Researcher: The target is an anti-sigma regulatory factor, a serine/threonine protein kinase from Thioalkalivibrio.

Target sequence: MQRAFRIQTELREIPRLAEQVEAFCEEAGVSMSSVYPINLVLDEWLTNLITYAFDDGADHTIEVDLRKADDGLTITVTDDGQAFNPLTDAPEVQLDGDIDSRQVGGLGIHFMKTLMDEIDYRSADGVNRLTLRKQPV

Starting minibinder: GPTPREREFMEQLALARAERAATKRELRDDPGLSDEERELKERLVYKLKLRIGYHEVSLVEMEAARKAAEQ

Predicted starting complex, target first:
Amino acid sequence: MQRAFRIQTELREIPRLAEQVEAFCEEAGVSMSSVYPINLVLDEWLTNLITYAFDDGADHTIEVDLRKADDGLTITVTDDGQAFNPLTDAPEVQLDGDIDSRQVGGLGIHFMKTLMDEIDYRSADGVNRLTLRKQPV
Amino acid sequence: GPTPREREFMEQLALARAERAATKRELRDDPGLSDEERELKERLVYKLKLRIGYHEVSLVEMEAARKAAEQ
Repeated sequence: MQRAFRIQTELREIPRLAEQVEAFCEEAGVSMSSVYPINLVLDEWLTNLITYAFDDGADHTIEVDLRKADDGLTITVTDDGQAFNPLTDAPEVQLDGDIDSRQVGGLGIHFMKTLMDEIDYRSADGVNRLTLRKQPV
Repeated sequence: GPTPREREFMEQLALARAERAATKRELRDDPGLSDEERELKERLVYKLKLRIGYHEVSLVEMEAARKAAEQ
């Protein structure tokens, strides 16, 4: 089962997408114990994209593709914004950090690394693609 | 008794619940919030709902697995 969603670069799109992701996962037989981390990671990543990746004033869209197969769920986020590889470009996150410090983007990337089973990022020819894999158990 | 990982999840759950409750109180009680500030806090309340749900479901599953193994 596979479905693609396209959103505009506006923060209010994120909770709308999260509802669609949950509905797809219910149809595909993905447990809620997997849906919550998927939507948490998507919220963090999409917030980063919308906030930081598009600064040219032009209209952009982000595509979120969900594919459920026998080996789990694959999520692919495609954008044409400024490239940012979460595995190589993110600053290190201090997990025991001071409550007075705010770490832009770092905590969300930590959740991505700890909640997803696989992460791949590719940027080529003006197109960025983040691929996340989660095996529902 | 609960495992170290269960205790970690219980702590994270308590923190998320407290932050969500505090943020909801601000949304209800602070007339000085701008529309932008209100939207950001509403987004935070939603994100914390996801964190709470994740920890709650995970704890139920971990407890069930631990109790099954004790039999």

Modeller: Nothing here is measured in a lab; structures and effects alike are computed predictions.

Researcher: How do the binder edits R51->I and G53->W together affect affinity?

Modeller: Predicted affinity decreases, so the start remains the working design. Both edits put hydrophobic side chains on binder helix 2. Neither the start nor this variant can be placed reliably on the target, so contacts cannot explain the drop.

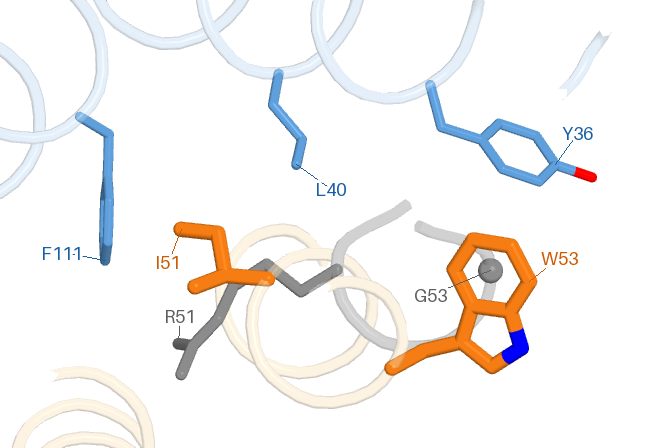
Binder edits R51->I and G53->W with target Y36, L40 and F111; old side chains are gray, new ones orange and target residues blue. The close-ups each come from a single predicted structure, whose polar contacts are dashed; the text goes by what most predictions agree on, which may be fewer bonds.

Researcher: Should L50->W with G53->V be avoided?

Modeller: Yes, predicted binding drops. The pair adds bulk to helix 2, but the binder's placement is still too uncertain to show why it fares worse.

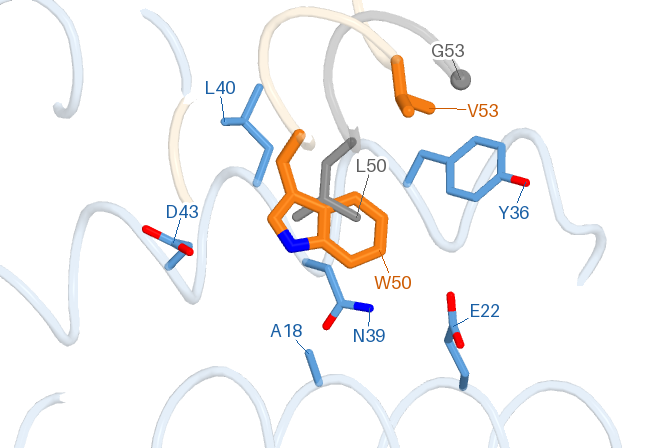
Binder edits L50->W and G53->V with target Y36, N39, L40 and D43.

Researcher: Which way does binding move with E36->R and R43->H?

Modeller: Sharply upward in the prediction, and this becomes the working design. Helix 2 now has a well-defined place on the target. Binder R36 only grazes target L11, while binder H43 rests against target L11 and I14 and hydrogen-bonds to target D43 and T47. A compact ring with polar nitrogens plausibly suits this partly greasy, partly polar patch, though the two edits' effects are not separated.

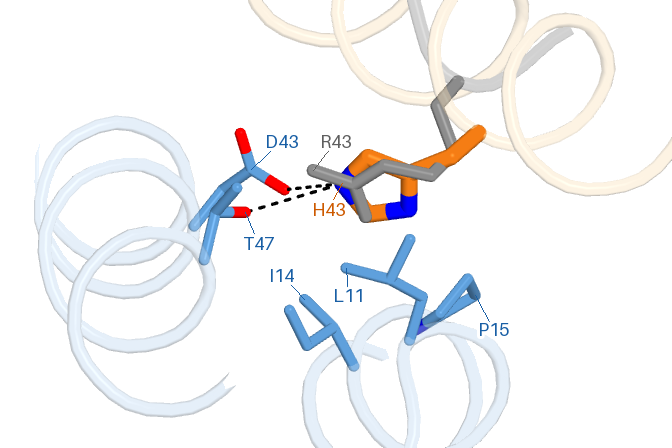
Binder edit R43->H with target L11, I14, D43 and T47.

Researcher: What do H43->R and L50->K do to affinity?

Modeller: Predicted affinity falls steeply, and no reliable placement remains. The variant gives up the histidine and puts a charge where binder L50 lay against target N39, L40 and D43. Either edit could be responsible.

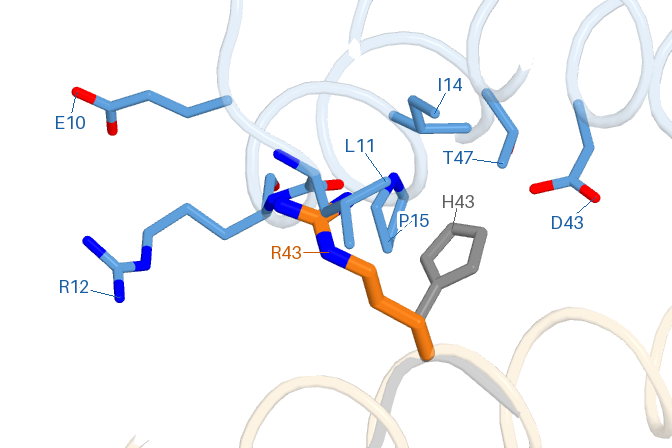
Binder edit H43->R, overlaid on the working design's pose, with target L11, I14, D43 and T47.

Researcher: Is Q12->K an edit to avoid?

Modeller: Not necessarily; it is predicted to be neutral, and is not carried forward. Neither glutamine nor lysine at this helix 1 position keeps a consistent contact with the target.

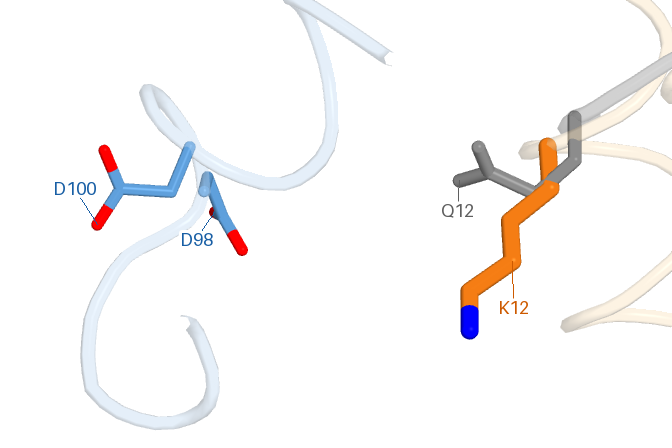
Binder edit Q12->K with target D98 and D100.

Researcher: For H43->Y with G53->A, what is the direction of any change?

Modeller: Downward: modelled binding deteriorates greatly. Binder G53 only brushed target Y36, whereas binder H43 supplied both packing and hydrogen bonds. That makes the tyrosine a suspect, but the variant has no dependable pose to inspect.

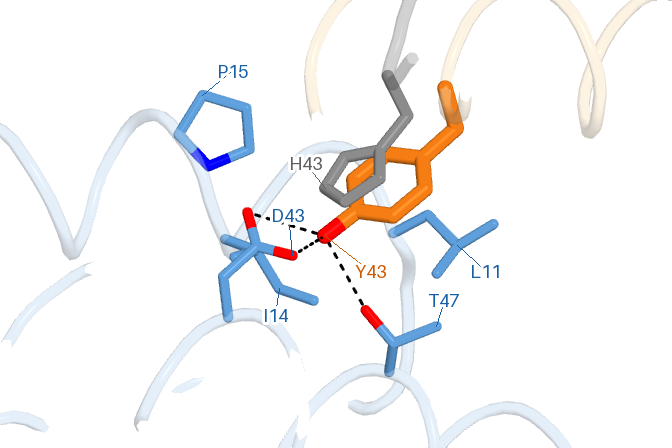
Binder edit H43->Y with target L11, I14, D43 and T47.

Researcher: What is the effect of H43->W alone?

Modeller: Computed affinity decreases sharply, and the binder again loses its defined placement. This time the loss belongs to one position. Tryptophan may be too large to lie against target L11 and I14 while reaching the polar partners that histidine had.

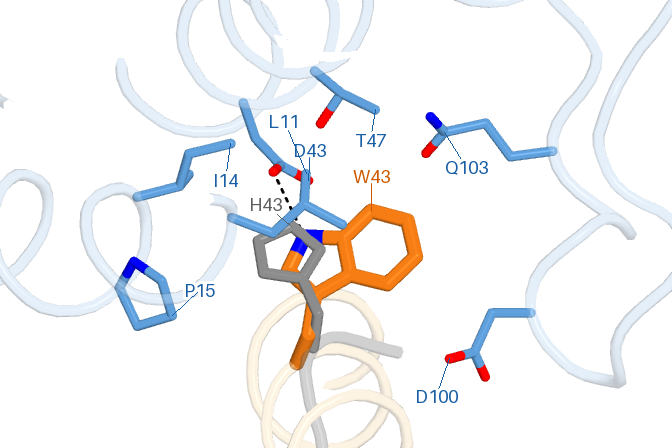
Binder edit H43->W with target L11, I14, D43 and T47.

Researcher: Should Y46->F be avoided?

Modeller: No, it boosts predicted binding and joins the working design. On helix 2, binder Y46 lay against target P15, A18 and D43. Phenylalanine keeps those contacts and adds target I14. Without the hydroxyl, the ring probably settles more easily into this largely nonpolar patch.

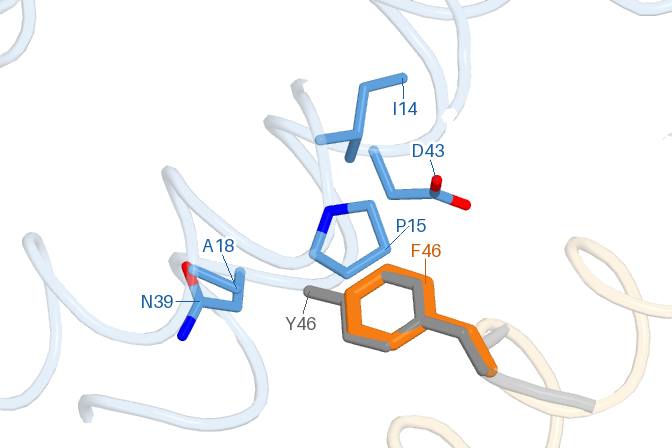
Binder edit Y46->F with target I14, P15, A18 and D43.

Researcher: Which way does binding go with E19->L and K47->H?

Modeller: Upward: predicted binding improves, and both edits are kept. Binder position 19, on helix 1, has no lasting target contact before or after. On helix 2, binder K47 formed salt bridges with target D43 and E44; H47 instead hydrogen-bonds to the former and leans on the latter. Binder R51 also loses its salt bridge to target E44. Fit may matter more than charge pairing here, although the new leucine could contribute indirectly.

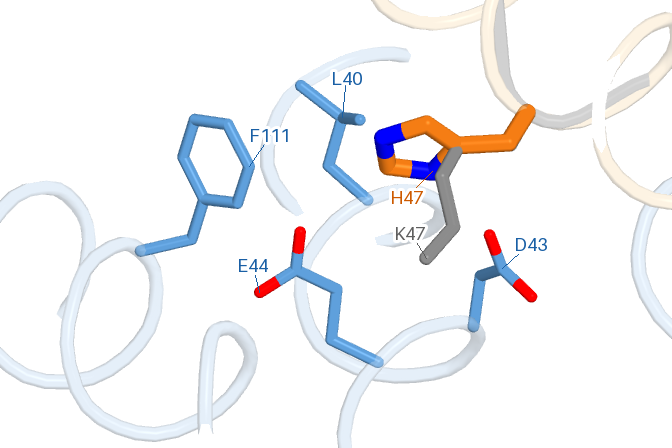
Binder edit K47->H with target L40, D43, E44 and F111.

Researcher: How does affinity respond to H43->Y with K49->R?

Modeller: It is predicted to fall heavily. The tyrosine keeps hydrogen bonds to target D43 and T47, but its packing shifts from target L11 and I14 to I14 and D43. Binder E39 also loses target L11. Binder position 49, on helix 2, has no stable target contact with either side chain.

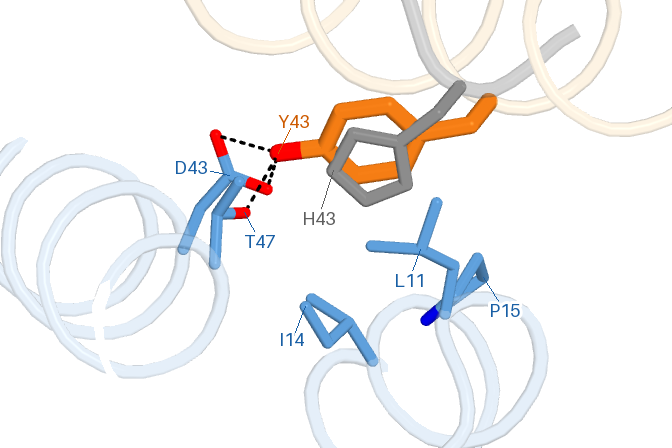
Binder edit H43->Y with target L11, I14, D43 and T47.

Researcher: Should H43->Y be avoided on its own?

Modeller: Yes, predicted binding drops steeply with no second edit involved. The hydrogen bonds survive, but the ring now lies against target D43 and T47 rather than L11 and I14. Binder E39 again loses target L11, while binder L50 gains target D43. Hydrogen bonds alone appear insufficient without the hydrophobic packing beside them.

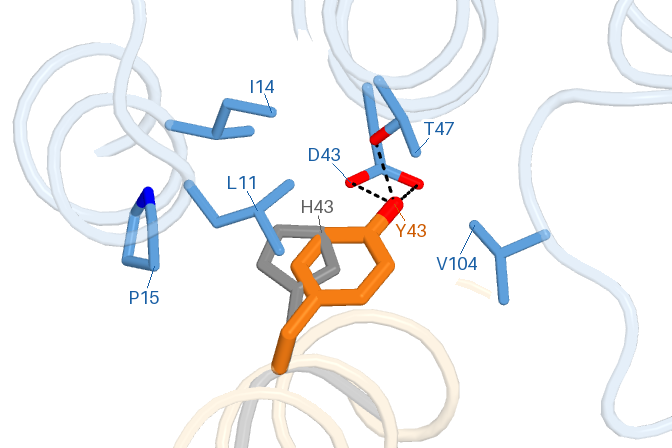
Binder edit H43->Y with target L11, I14, D43, T47 and V104.

Researcher: In which direction do L40->Y and H43->V take binding?

Modeller: Far downward, by prediction. On helix 2, binder L40 skimmed target L11, and its replacement meets target R102. Valine retains target L11 but loses I14, and its side chain cannot hydrogen-bond. Binder F46 also loses target I14 and D43. New packing of binder E39 on target R12 and binder H47 on target D43 apparently fails to compensate.

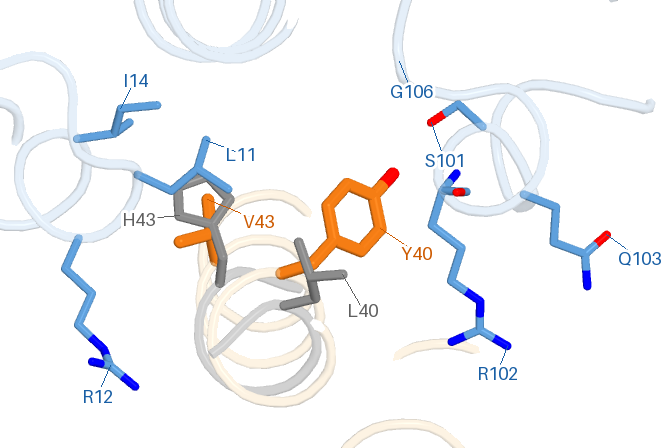
Binder edits H43->V and L40->Y with target L11, R12, I14 and R102.

Researcher: What effect does E61->Q have on affinity?

Modeller: None is discernible in the prediction, so the working design keeps E61. This glutamate, late in helix 2, hydrogen-bonds to target S33, which glutamine only just reaches. That bond seems to contribute little.

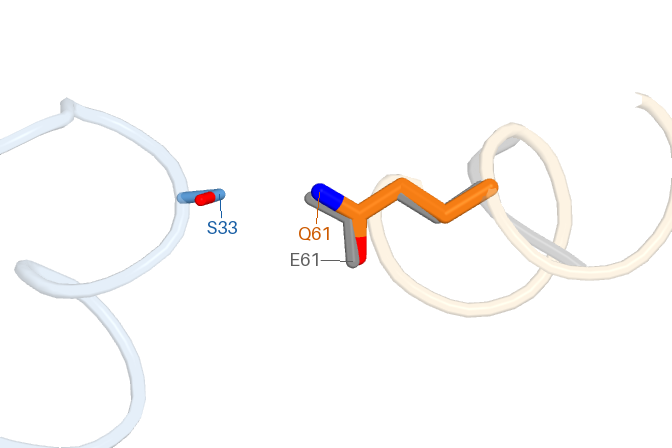
Binder edit E61->Q with target S33.

Researcher: Is H43->Y with V57->S a pair to avoid?

Modeller: Yes, expected binding is far weaker, and the placement becomes uncertain. Serine removes a hydrophobic side chain on helix 2 that sat against target S33 and Y36. Since the tyrosine is already costly alone, the serine's share is unknown.

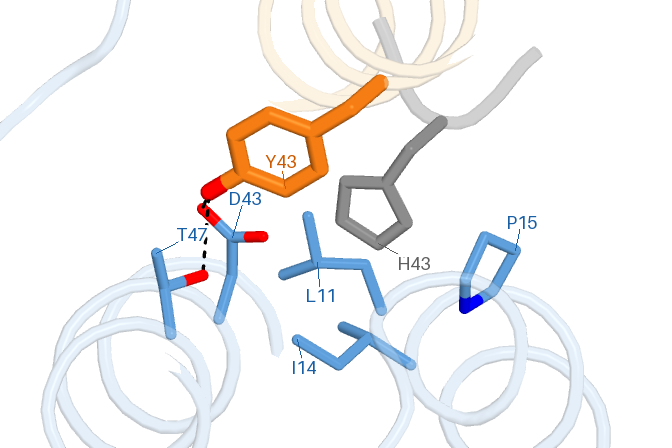
Binder edit H43->Y with target L11, I14, D43 and T47.

Researcher: For F46->Y with H47->N, which way does binding change?

Modeller: Downward, by a large predicted margin. Binder Y46 keeps target P15 and D43 but loses I14 and A18. Binder N47 hydrogen-bonds to target D43 and E44, giving up the ring's packing on the latter, and binder L50 gains target D43. The result agrees with the earlier preference for phenylalanine, though asparagine may add to the loss.

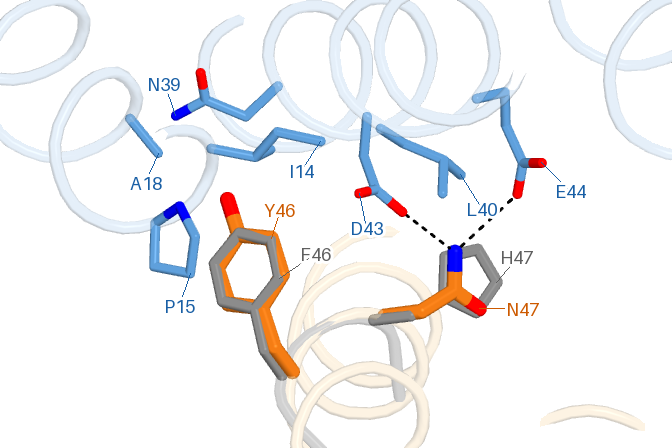
Binder edits F46->Y and H47->N with target I14, P15, A18, D43 and E44.

Researcher: How do H43->N and G53->L affect affinity?

Modeller: Predicted affinity decreases. Binder N43 touches target L11 but lacks histidine's hydrogen bonds and its contact with target I14. Binder L53 sits against target Y36, which glycine hardly reached, and target D43 loses binder F46 while gaining binder L50. The added packing probably does not make up for the missing histidine, but the edits are not separated.

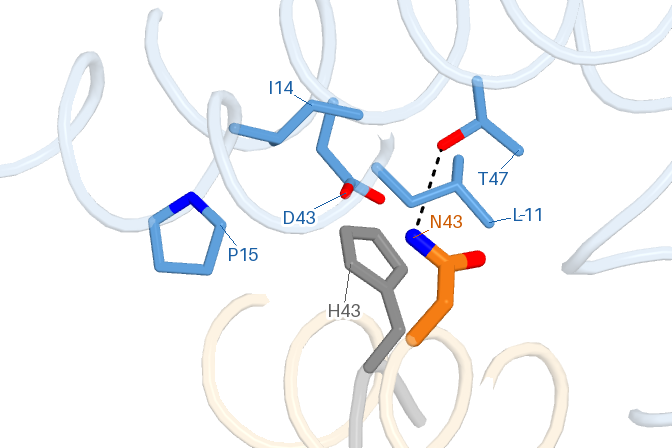
Binder edit H43->N with target L11, I14, D43 and T47.

Researcher: Which design comes out best overall?

Modeller: The working design carrying E19->L, E36->R, R43->H, Y46->F and K47->H. It is predicted to bind far better than the start, with a confidently modelled interface.

Its sequence: GPTPREREFMEQLALARALRAATKRELRDDPGLSDRERELKEHLVFHLKLRIGYHEVSLVEMEAARKAAEQ

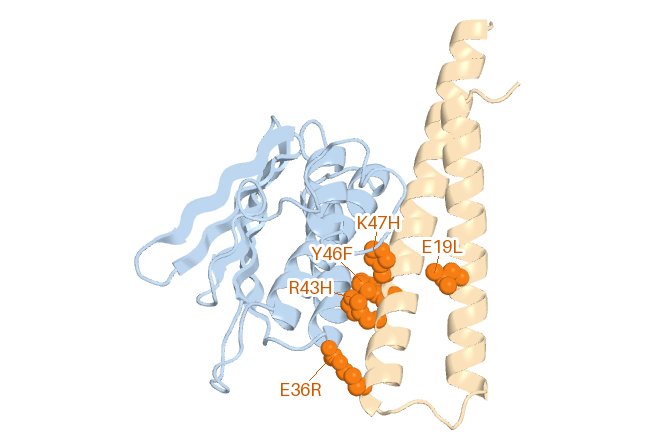
The whole final complex, with the target pale blue, the binder pale orange and side chains that differ from the start as orange spheres.

Researcher: What does this target want from a binder?

Modeller: The predictions favor one face of binder helix 2 laid against the target's helices. At binder position 43 they favor histidine, which combines packing on target L11 and I14 with hydrogen bonds to target D43 and T47. Binder position 46 does better with phenylalanine than tyrosine against target I14, P15 and A18. Histidine suits binder position 47, beside target D43 and E44, though that evidence comes from paired edits.

Further along, binder L50, R51, Y54 and V57 cover a mostly hydrophobic surface that includes target Y36, P37, L40, F111 and L115, so side chains able to pack look appropriate, although their individual contributions are not isolated. At the ends, binder E39 meets target L11, and binder E61 tolerates glutamine beside target S33.

The predictions argue most clearly against tyrosine or tryptophan at binder position 43. Variants with arginine, valine or asparagine there also fare worse, as do all those replacing binder G53, but each carries a second edit, so those cautions are less certain.